User: The target is a Tir chaperone protein (CesT) family protein from Rhodocyclales.

Target sequence: MNATASSFANADFARFALSLDPGIIPSSTRSFALAFDDVSAQVVLSHDERQVLTEFFVADIAGLADARRDLVVKALLTLNASGLEGRPFVCGLDSRDFVTVHGQTPLAGLDTARFAESFDYLLRQARRVRELVGQLSFHNGGVTLVVPPAPTTGEQ

Starting minibinder: SKMELSPEEDREMKAHAYAVFPDISDEALSDLLEEAGYEAEEEGYTSFQDLLMLVLDYIAKYINNN

In silico complex, binder last:
């Protein structure tokens, strides 16, 4: 195990994280961050070590006018309520008023191919949510949504 | 082809859309839902939540462009 791998408390999670990026930097003993041009992500092993939780941070809405923020929140809650057949992804707000999209995958039997399929799906949904938030925030003159950084500690 | 909803799912989809956009007309919503249904089938979306997100996006674009 290299020093980065030994920084994770769970060996299967460490092996998995290194398979994604051999140079990965832990955010904590159970988490790491990924960044893309348009969204950022935090990958967290659940406390019971059974689930890998992926949370995308897609838009900072703290600066929106109250009416626009309320519309965004209503849309996110409505999306969550529509999950009668399961919830492939869940929308939310974090304490900084960043819009989030998250999902989970069992750690048991997890390999890079299985995770990549689940992660790619969730990333696609995160990008769709970001586009929707942009549309809901838009008025004449436009609004540029800020890409929020993933939390550096990763614990929550 | 178009992603098909049961009558109950259709009512629920419209109810969710009205919850977010109470002023959209019945006619506009029906047209946008049909358009979203075709795109959902083309993209392979399989869940109610995926379709609703597309519907909300279509409505938002419609409002922003009109």
């Amino acid at each position: 195990m290299n020093a980065t791998a030994s920084s994770f408390a769970n060996a299967d999670f460490a092996r998995f994280a290194l398979s994604l990026d051999p140079g990965i930097i832990p955010s904590s003993t159970r988490s790491f961050a990924l960044a893309f041009d348009d969204v950022s992500a935090q990958v967290v092993l659940s406390h019971d070590e059974r689930q890998v939780l992926t949370e995308f941070f897609v838009a900072d809405i703290a600066g929106l006018a109250d009416a626009r923020r309320d519309l965004v929140v209503k849309a996110l809650l409505t999306l969550n309520a529509s999950g009668l057949e399961g919830r492939p992804f869940v929308c939310g707000l974090d304490s900084r008023d960043f819009v989030t999209v998250h999902g989970q995958t069992p750690l048991a039997g997890l390999d890079t191919a299985r995770f990549a399929e689940s992660f790619d799906y969730l990333l696609r949904q995160a990008r769709r949510v970001r586009e929707l938030v942009g549309q809901l925030s838009f008025h004449n003159g436009g609004v540029t949504l800020v890409v929020p950084p993933a939390p550096t500690t990763g614990e929550q | 082809s178009k992603m098909e909803l049961s009558p109950e799912e259709d009512r629920e989809m419209k109810a969710h859309a009205y919850a977010v956009f109470p002023d959209i007309s019945d006619e506009a919503l029906s047209d946008l839902l049909e358009e979203a249904g075709y795109e959902a089938e083309e993209e392979g979306y399989t869940s109610f939540q995926d379709l609703l997100m597309l519907v909300l996006d279509y409505i938002a674009k419609y409002i922003n462009n009109n």

Expert: Every structure and binding outcome here is a computed prediction, not a measurement.

User: Does V20S+L52S+M53W make this a better binder?

Expert: No, a far worse one is predicted, with no reliable pose. In the parent sequence, Val20 and Leu52 rest against target Thr78, and Met53 against target Leu79, Phe89, Arg128 and Val129. The serines probably sacrifice hydrophobic packing, while tryptophan may be too bulky.

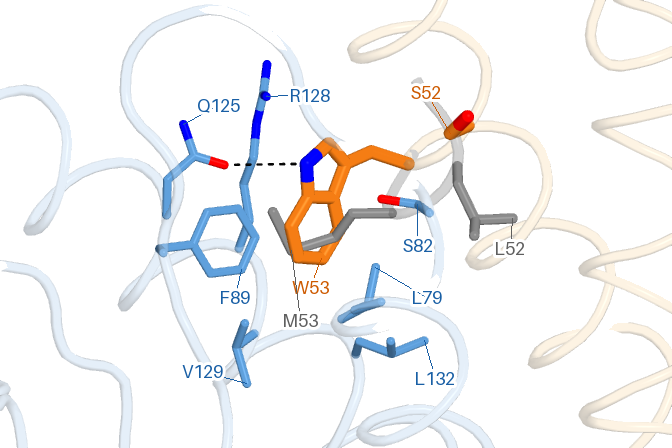
M53W and L52S near target Leu79, Phe89 and Val129, with old side chains gray, new ones orange and target residues blue. Throughout, dashed lines are the polar contacts of just the one model drawn; the discussion ignores those that don't recur across predictions.

User: Does M53F+D57F weaken or strengthen the grip?

Expert: Neither, the predicted grip is essentially unchanged. Phe57 removes a negative charge beside target Glu131 and packs there, but Phe53 loses target Leu79, Phe89 and Val129. Gain and loss may cancel, and the parent sequence stays.

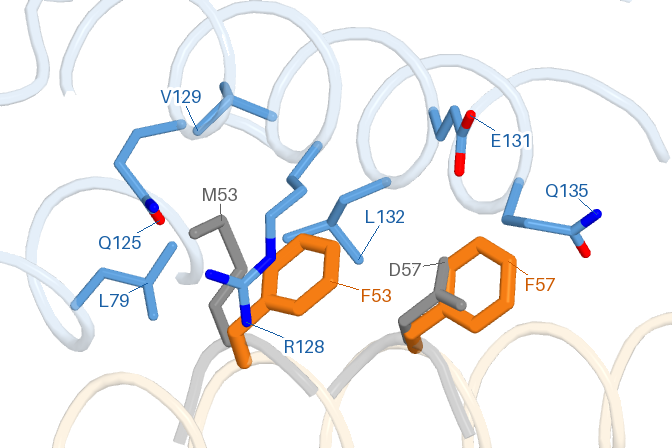
M53F and D57F near target Arg128, Glu131 and Leu132.

User: What happens if we go with Y45Q+F48L+Q49V?

Expert: Predicted binding gets weaker. Gln45 only grazes target Arg128, where tyrosine packed, and Leu48 loses target Ser82. Val49 still meets target Phe89, but its side chain cannot make glutamine's hydrogen bonds to the backbone of Leu79 and Phe89.

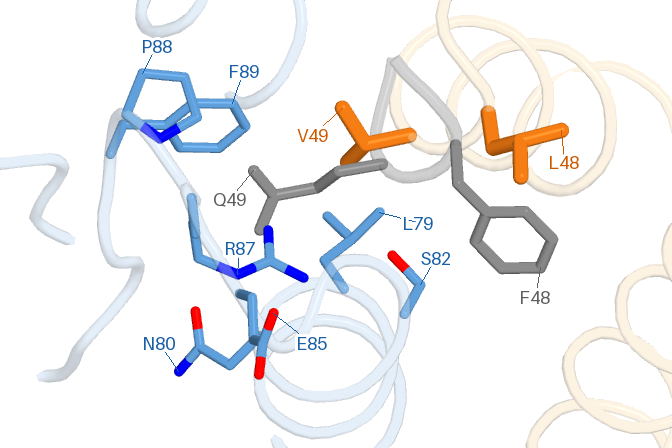
Q49V and F48L near target Leu79, Ser82 and Phe89.

User: Is Q49Y+L56F an improvement?

Expert: No, it is predicted to be worse. Both rings touch more of the target, with Phe56 reaching target Ala75 and Thr78. However, Gln49's hydrogen bonds to the target backbone disappear again, and extra bulk apparently does not compensate.

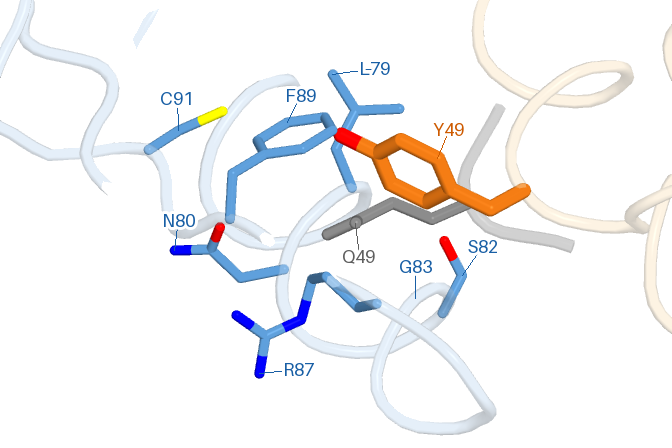
Q49Y near target Leu79, Ser82, Gly83 and Phe89.

User: Does M53Y+L56Y+A60D loosen or tighten the hold?

Expert: It loosens the predicted hold greatly, leaving no dependable pose. Binder Met53 and Leu56 normally cover target Leu79, and Ala60 sits against target Gln135. Large hydroxyl-bearing rings probably suit that greasy patch poorly, and aspartate adds charge nearby.

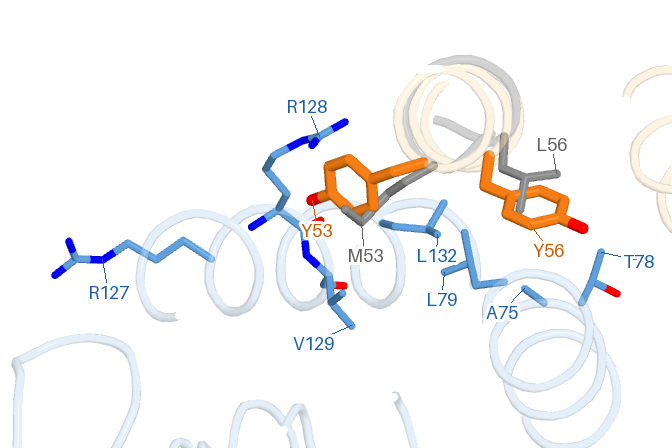
M53Y and L56Y, overlaid on the parent's pose, near target Leu79, Val129 and Leu132.

User: What happens with F48Y+L54M+N64Y?

Expert: Modelled binding weakens. Tyr48 keeps target Ser82 and Met54 settles against target Arg128, whose salt bridge shifts from binder Asp50 to Glu39. Tyr64 reaches target His139 but gives up asparagine's hydrogen bonds to target Gln135, a plausible cost.

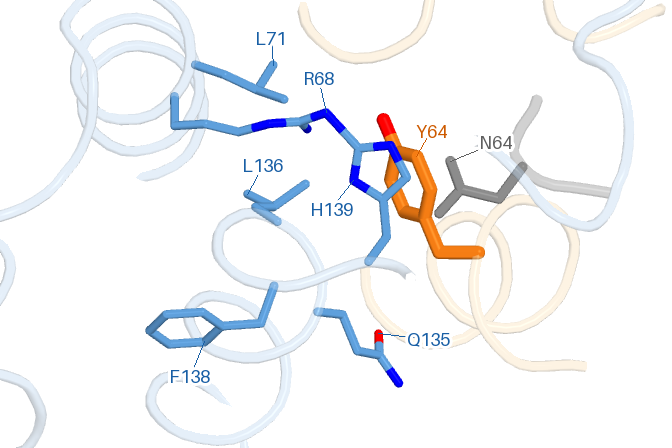
N64Y near target Gln135, Phe138 and His139.

User: Does Q49D+D50S+M53D make a better binder?

Expert: No, a much worse one is predicted, and its placement is uncertain. Asp49 cannot donate glutamine's hydrogen bonds, Ser50 cannot form a salt bridge with target Arg128, and Asp53 would bring charge against hydrophobic target Leu79 and Phe89.

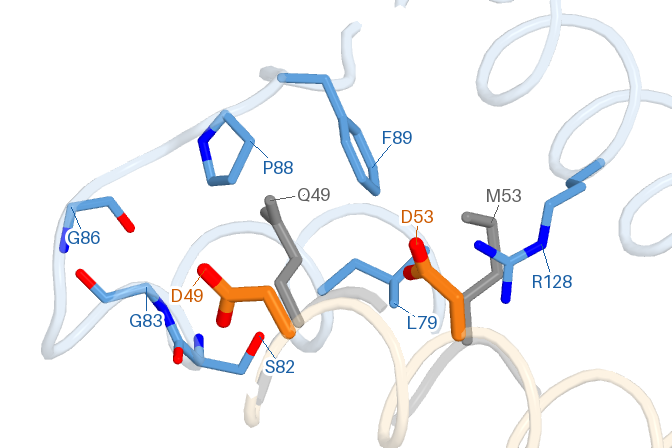
M53D and Q49D, overlaid on the parent's pose, near target Leu79, Phe89 and Arg128.

User: Is the grip weaker or stronger with M53R+L56V?

Expert: Far weaker in the prediction, with no convincing pose. Arg53 would put positive charge into a hydrophobic patch beside target Arg128. The shorter Val56 may also fail to span target Leu79 and Leu132 as leucine does.

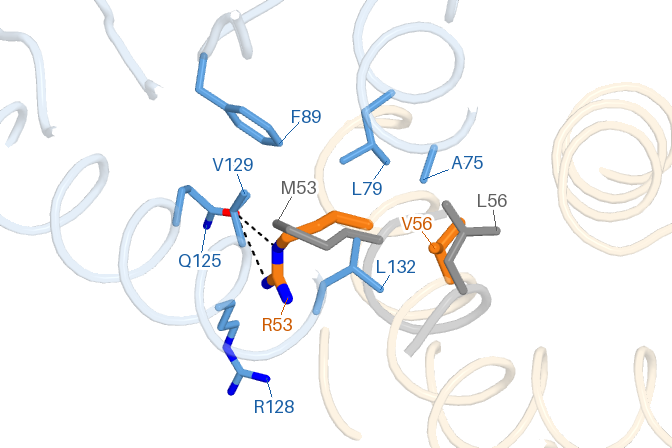
M53R and L56V near target Leu79, Arg128 and Leu132.

User: What does E9Y+L54I do to binding?

Expert: Predicted binding improves, and this mutant becomes the parent sequence. Tyr9 brushes target Glu85, where glutamate made no lasting contact, and Ile54 packs against target Arg128, which leucine only skimmed. Arg128 trades binder Asp50 for Glu39, while binder Tyr45 shifts to target Tyr121 and Gln125. The weaker L54M-containing mutant rearranges likewise, so that alone cannot explain the gain.

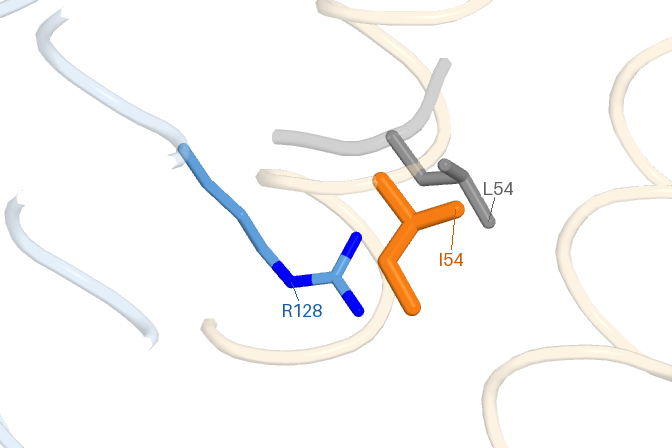
L54I beside target Arg128.

User: Does R11A+H16L+M53L give a better binder?

Expert: Yes, the prediction is better, and these replacements carry forward. Position 11 stays off the interface, and Leu16 keeps histidine's contacts with target Thr78 and Ser82. Leu53 retains target Leu79, Phe89 and Val129 and adds Gln125, suggesting a good aliphatic fit. Binder Asp50 also gains a hydrogen bond to Gln125, and Asp57 a salt bridge to target Arg128. No single replacement can be credited.

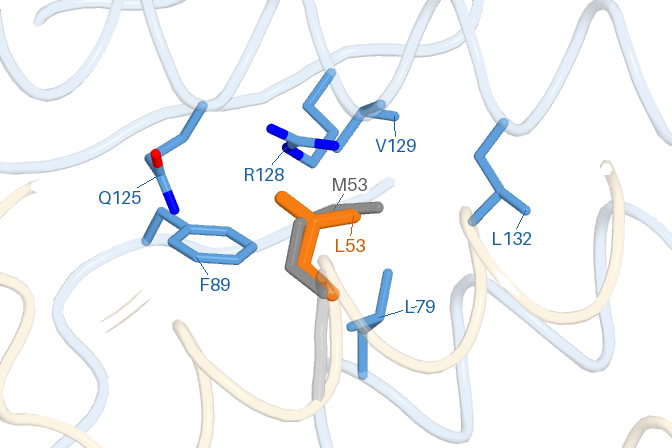
M53L among target Leu79, Phe89, Gln125 and Val129.

User: Does E39D+L52H weaken or strengthen the grip?

Expert: It weakens the modelled grip. Asp39 preserves the salt bridge to target Arg128, and His52 adds a hydrogen bond to target Ser82. But a polar ring probably suits target Leu79 less than leucine does. Binder Leu16 also loses target Thr78, and binder Glu43 and Tyr45 lose target Arg124.

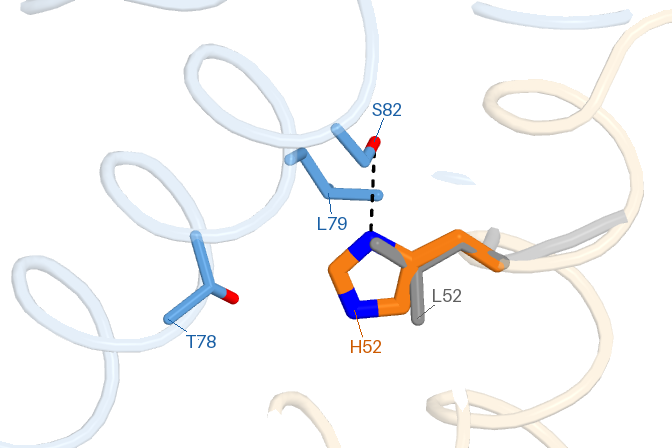
L52H near target Thr78, Leu79 and Ser82.

User: What happens if we choose Y45E+D57I?

Expert: Binding is predicted to improve, making this the parent sequence. Glu45 replaces tyrosine's packing on target Tyr121 and Arg124 with salt bridges to Arg124 and Arg128, keeping the hydrogen bond to Gln125. Ile57 surrenders a salt bridge to Arg128, but removes the like charge beside target Glu131 and reaches Leu132. Both plausibly match their surroundings better.

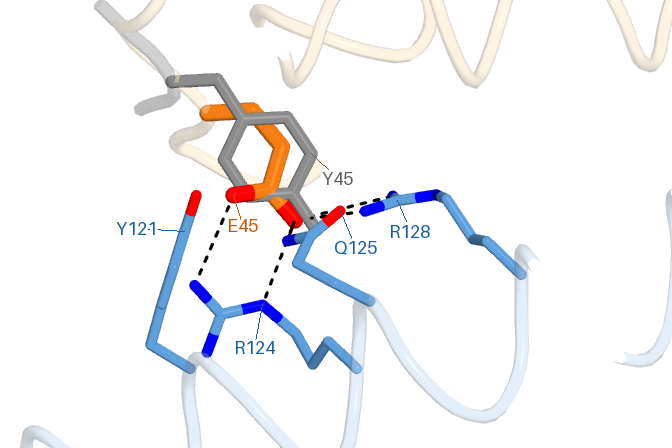
Y45E near target Arg124, Gln125 and Arg128.

User: Is A19Q+D26E+S47E a better binder?

Expert: No, it is predicted to be about the same, so the parent sequence stays. Position 19 swaps a backbone hydrogen bond with target Lys74 for a hydrogen bond with Thr78. Position 26 remains out of contact, and Glu47 rests on target Pro88 as serine does.

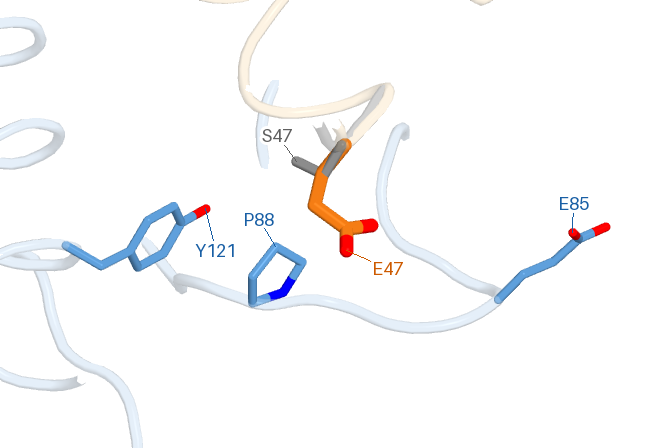
S47E near target Glu85, Pro88 and Tyr121.

User: Does E43R+L56K loosen or tighten the hold?

Expert: The predicted hold loosens sharply, and no trustworthy pose remains. Lys56 would bury a charge where leucine packs against target Leu79 and Leu132. Arg43 may also repel target Arg124 and Arg128, which glutamate lightly touches.

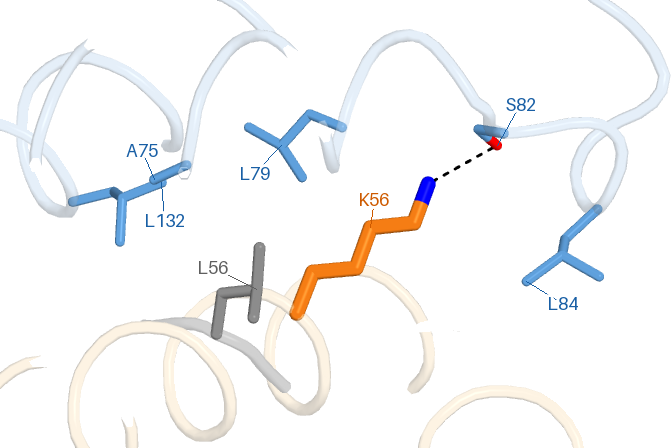
L56K near target Ala75, Leu79 and Leu132.

User: What happens with S47E+K61E?

Expert: Predicted binding is roughly unchanged, and neither replacement is kept. Glu47 still meets target Pro88, and Glu61 packs on target Gln135 as lysine does. The new like charge near target Glu131 seems tolerated, as does binder Leu52 losing target Thr78.

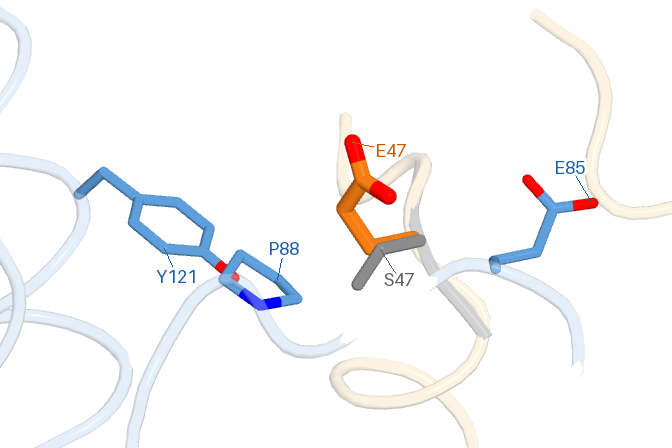
S47E beside target Pro88, with Glu85 and Tyr121 nearby.

User: Does F21I+E45Q make a better binder?

Expert: No, a far worse one is predicted. Ile21 loses phenylalanine's contact with target Leu136. Gln45 resembles glutamate in shape but lacks its charge, and loses the salt bridges to target Arg124 and Arg128 and the hydrogen bond to Gln125. Either replacement could contribute.

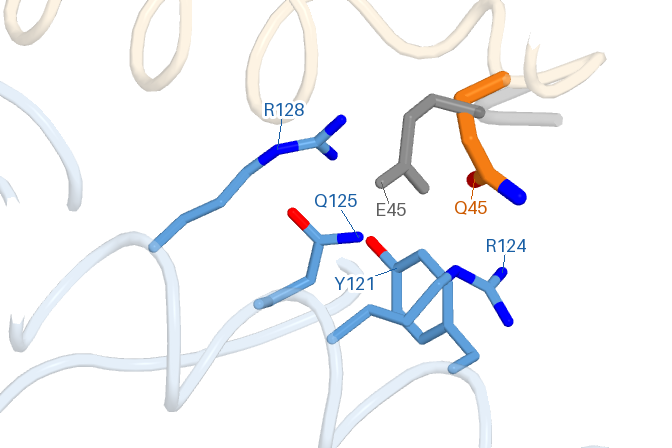
E45Q near target Arg124, Gln125 and Arg128.

User: Which design comes out best, and what does this target want?

Expert: The best carries E9Y+R11A+H16L+Y45E+M53L+L54I+D57I and is predicted to bind far better than the starting design.

Final sequence: SKMELSPEYDAEMKALAYAVFPDISDEALSDLLEEAGYEAEEEGETSFQDLLLIVLIYIAKYINNN

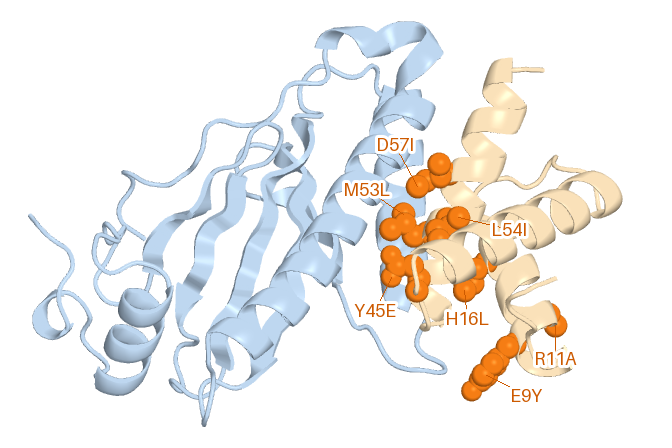
The final complex, with the target pale blue, the binder pale orange and side chains that differ from the start as orange spheres.

Every mutant combines replacements, so individual preferences are inferences. The predictions favor leucines at binder positions 52, 53 and 56, covering target Leu79 and the neighboring Phe89, Val129 and Leu132. Val20, Phe21, Ile54 and Ile57 extend that hydrophobic packing. Around it, they favor binder Gln49 hydrogen bonding to the backbone of target Leu79 and Phe89, Asn64 to target Gln135, and acidic side chains at 39 and 45 facing target Arg124 and Arg128.

They disfavor charged or polar side chains at binder positions 52, 53 and 56, and trading the hydrogen bonds of Gln49 or Asn64 for bulk. Large rings in the core bring no predicted gain, although phenylalanine at 53 is tolerated alongside Phe57. Peripheral binder positions 19, 26, 47 and 61 appear more forgiving.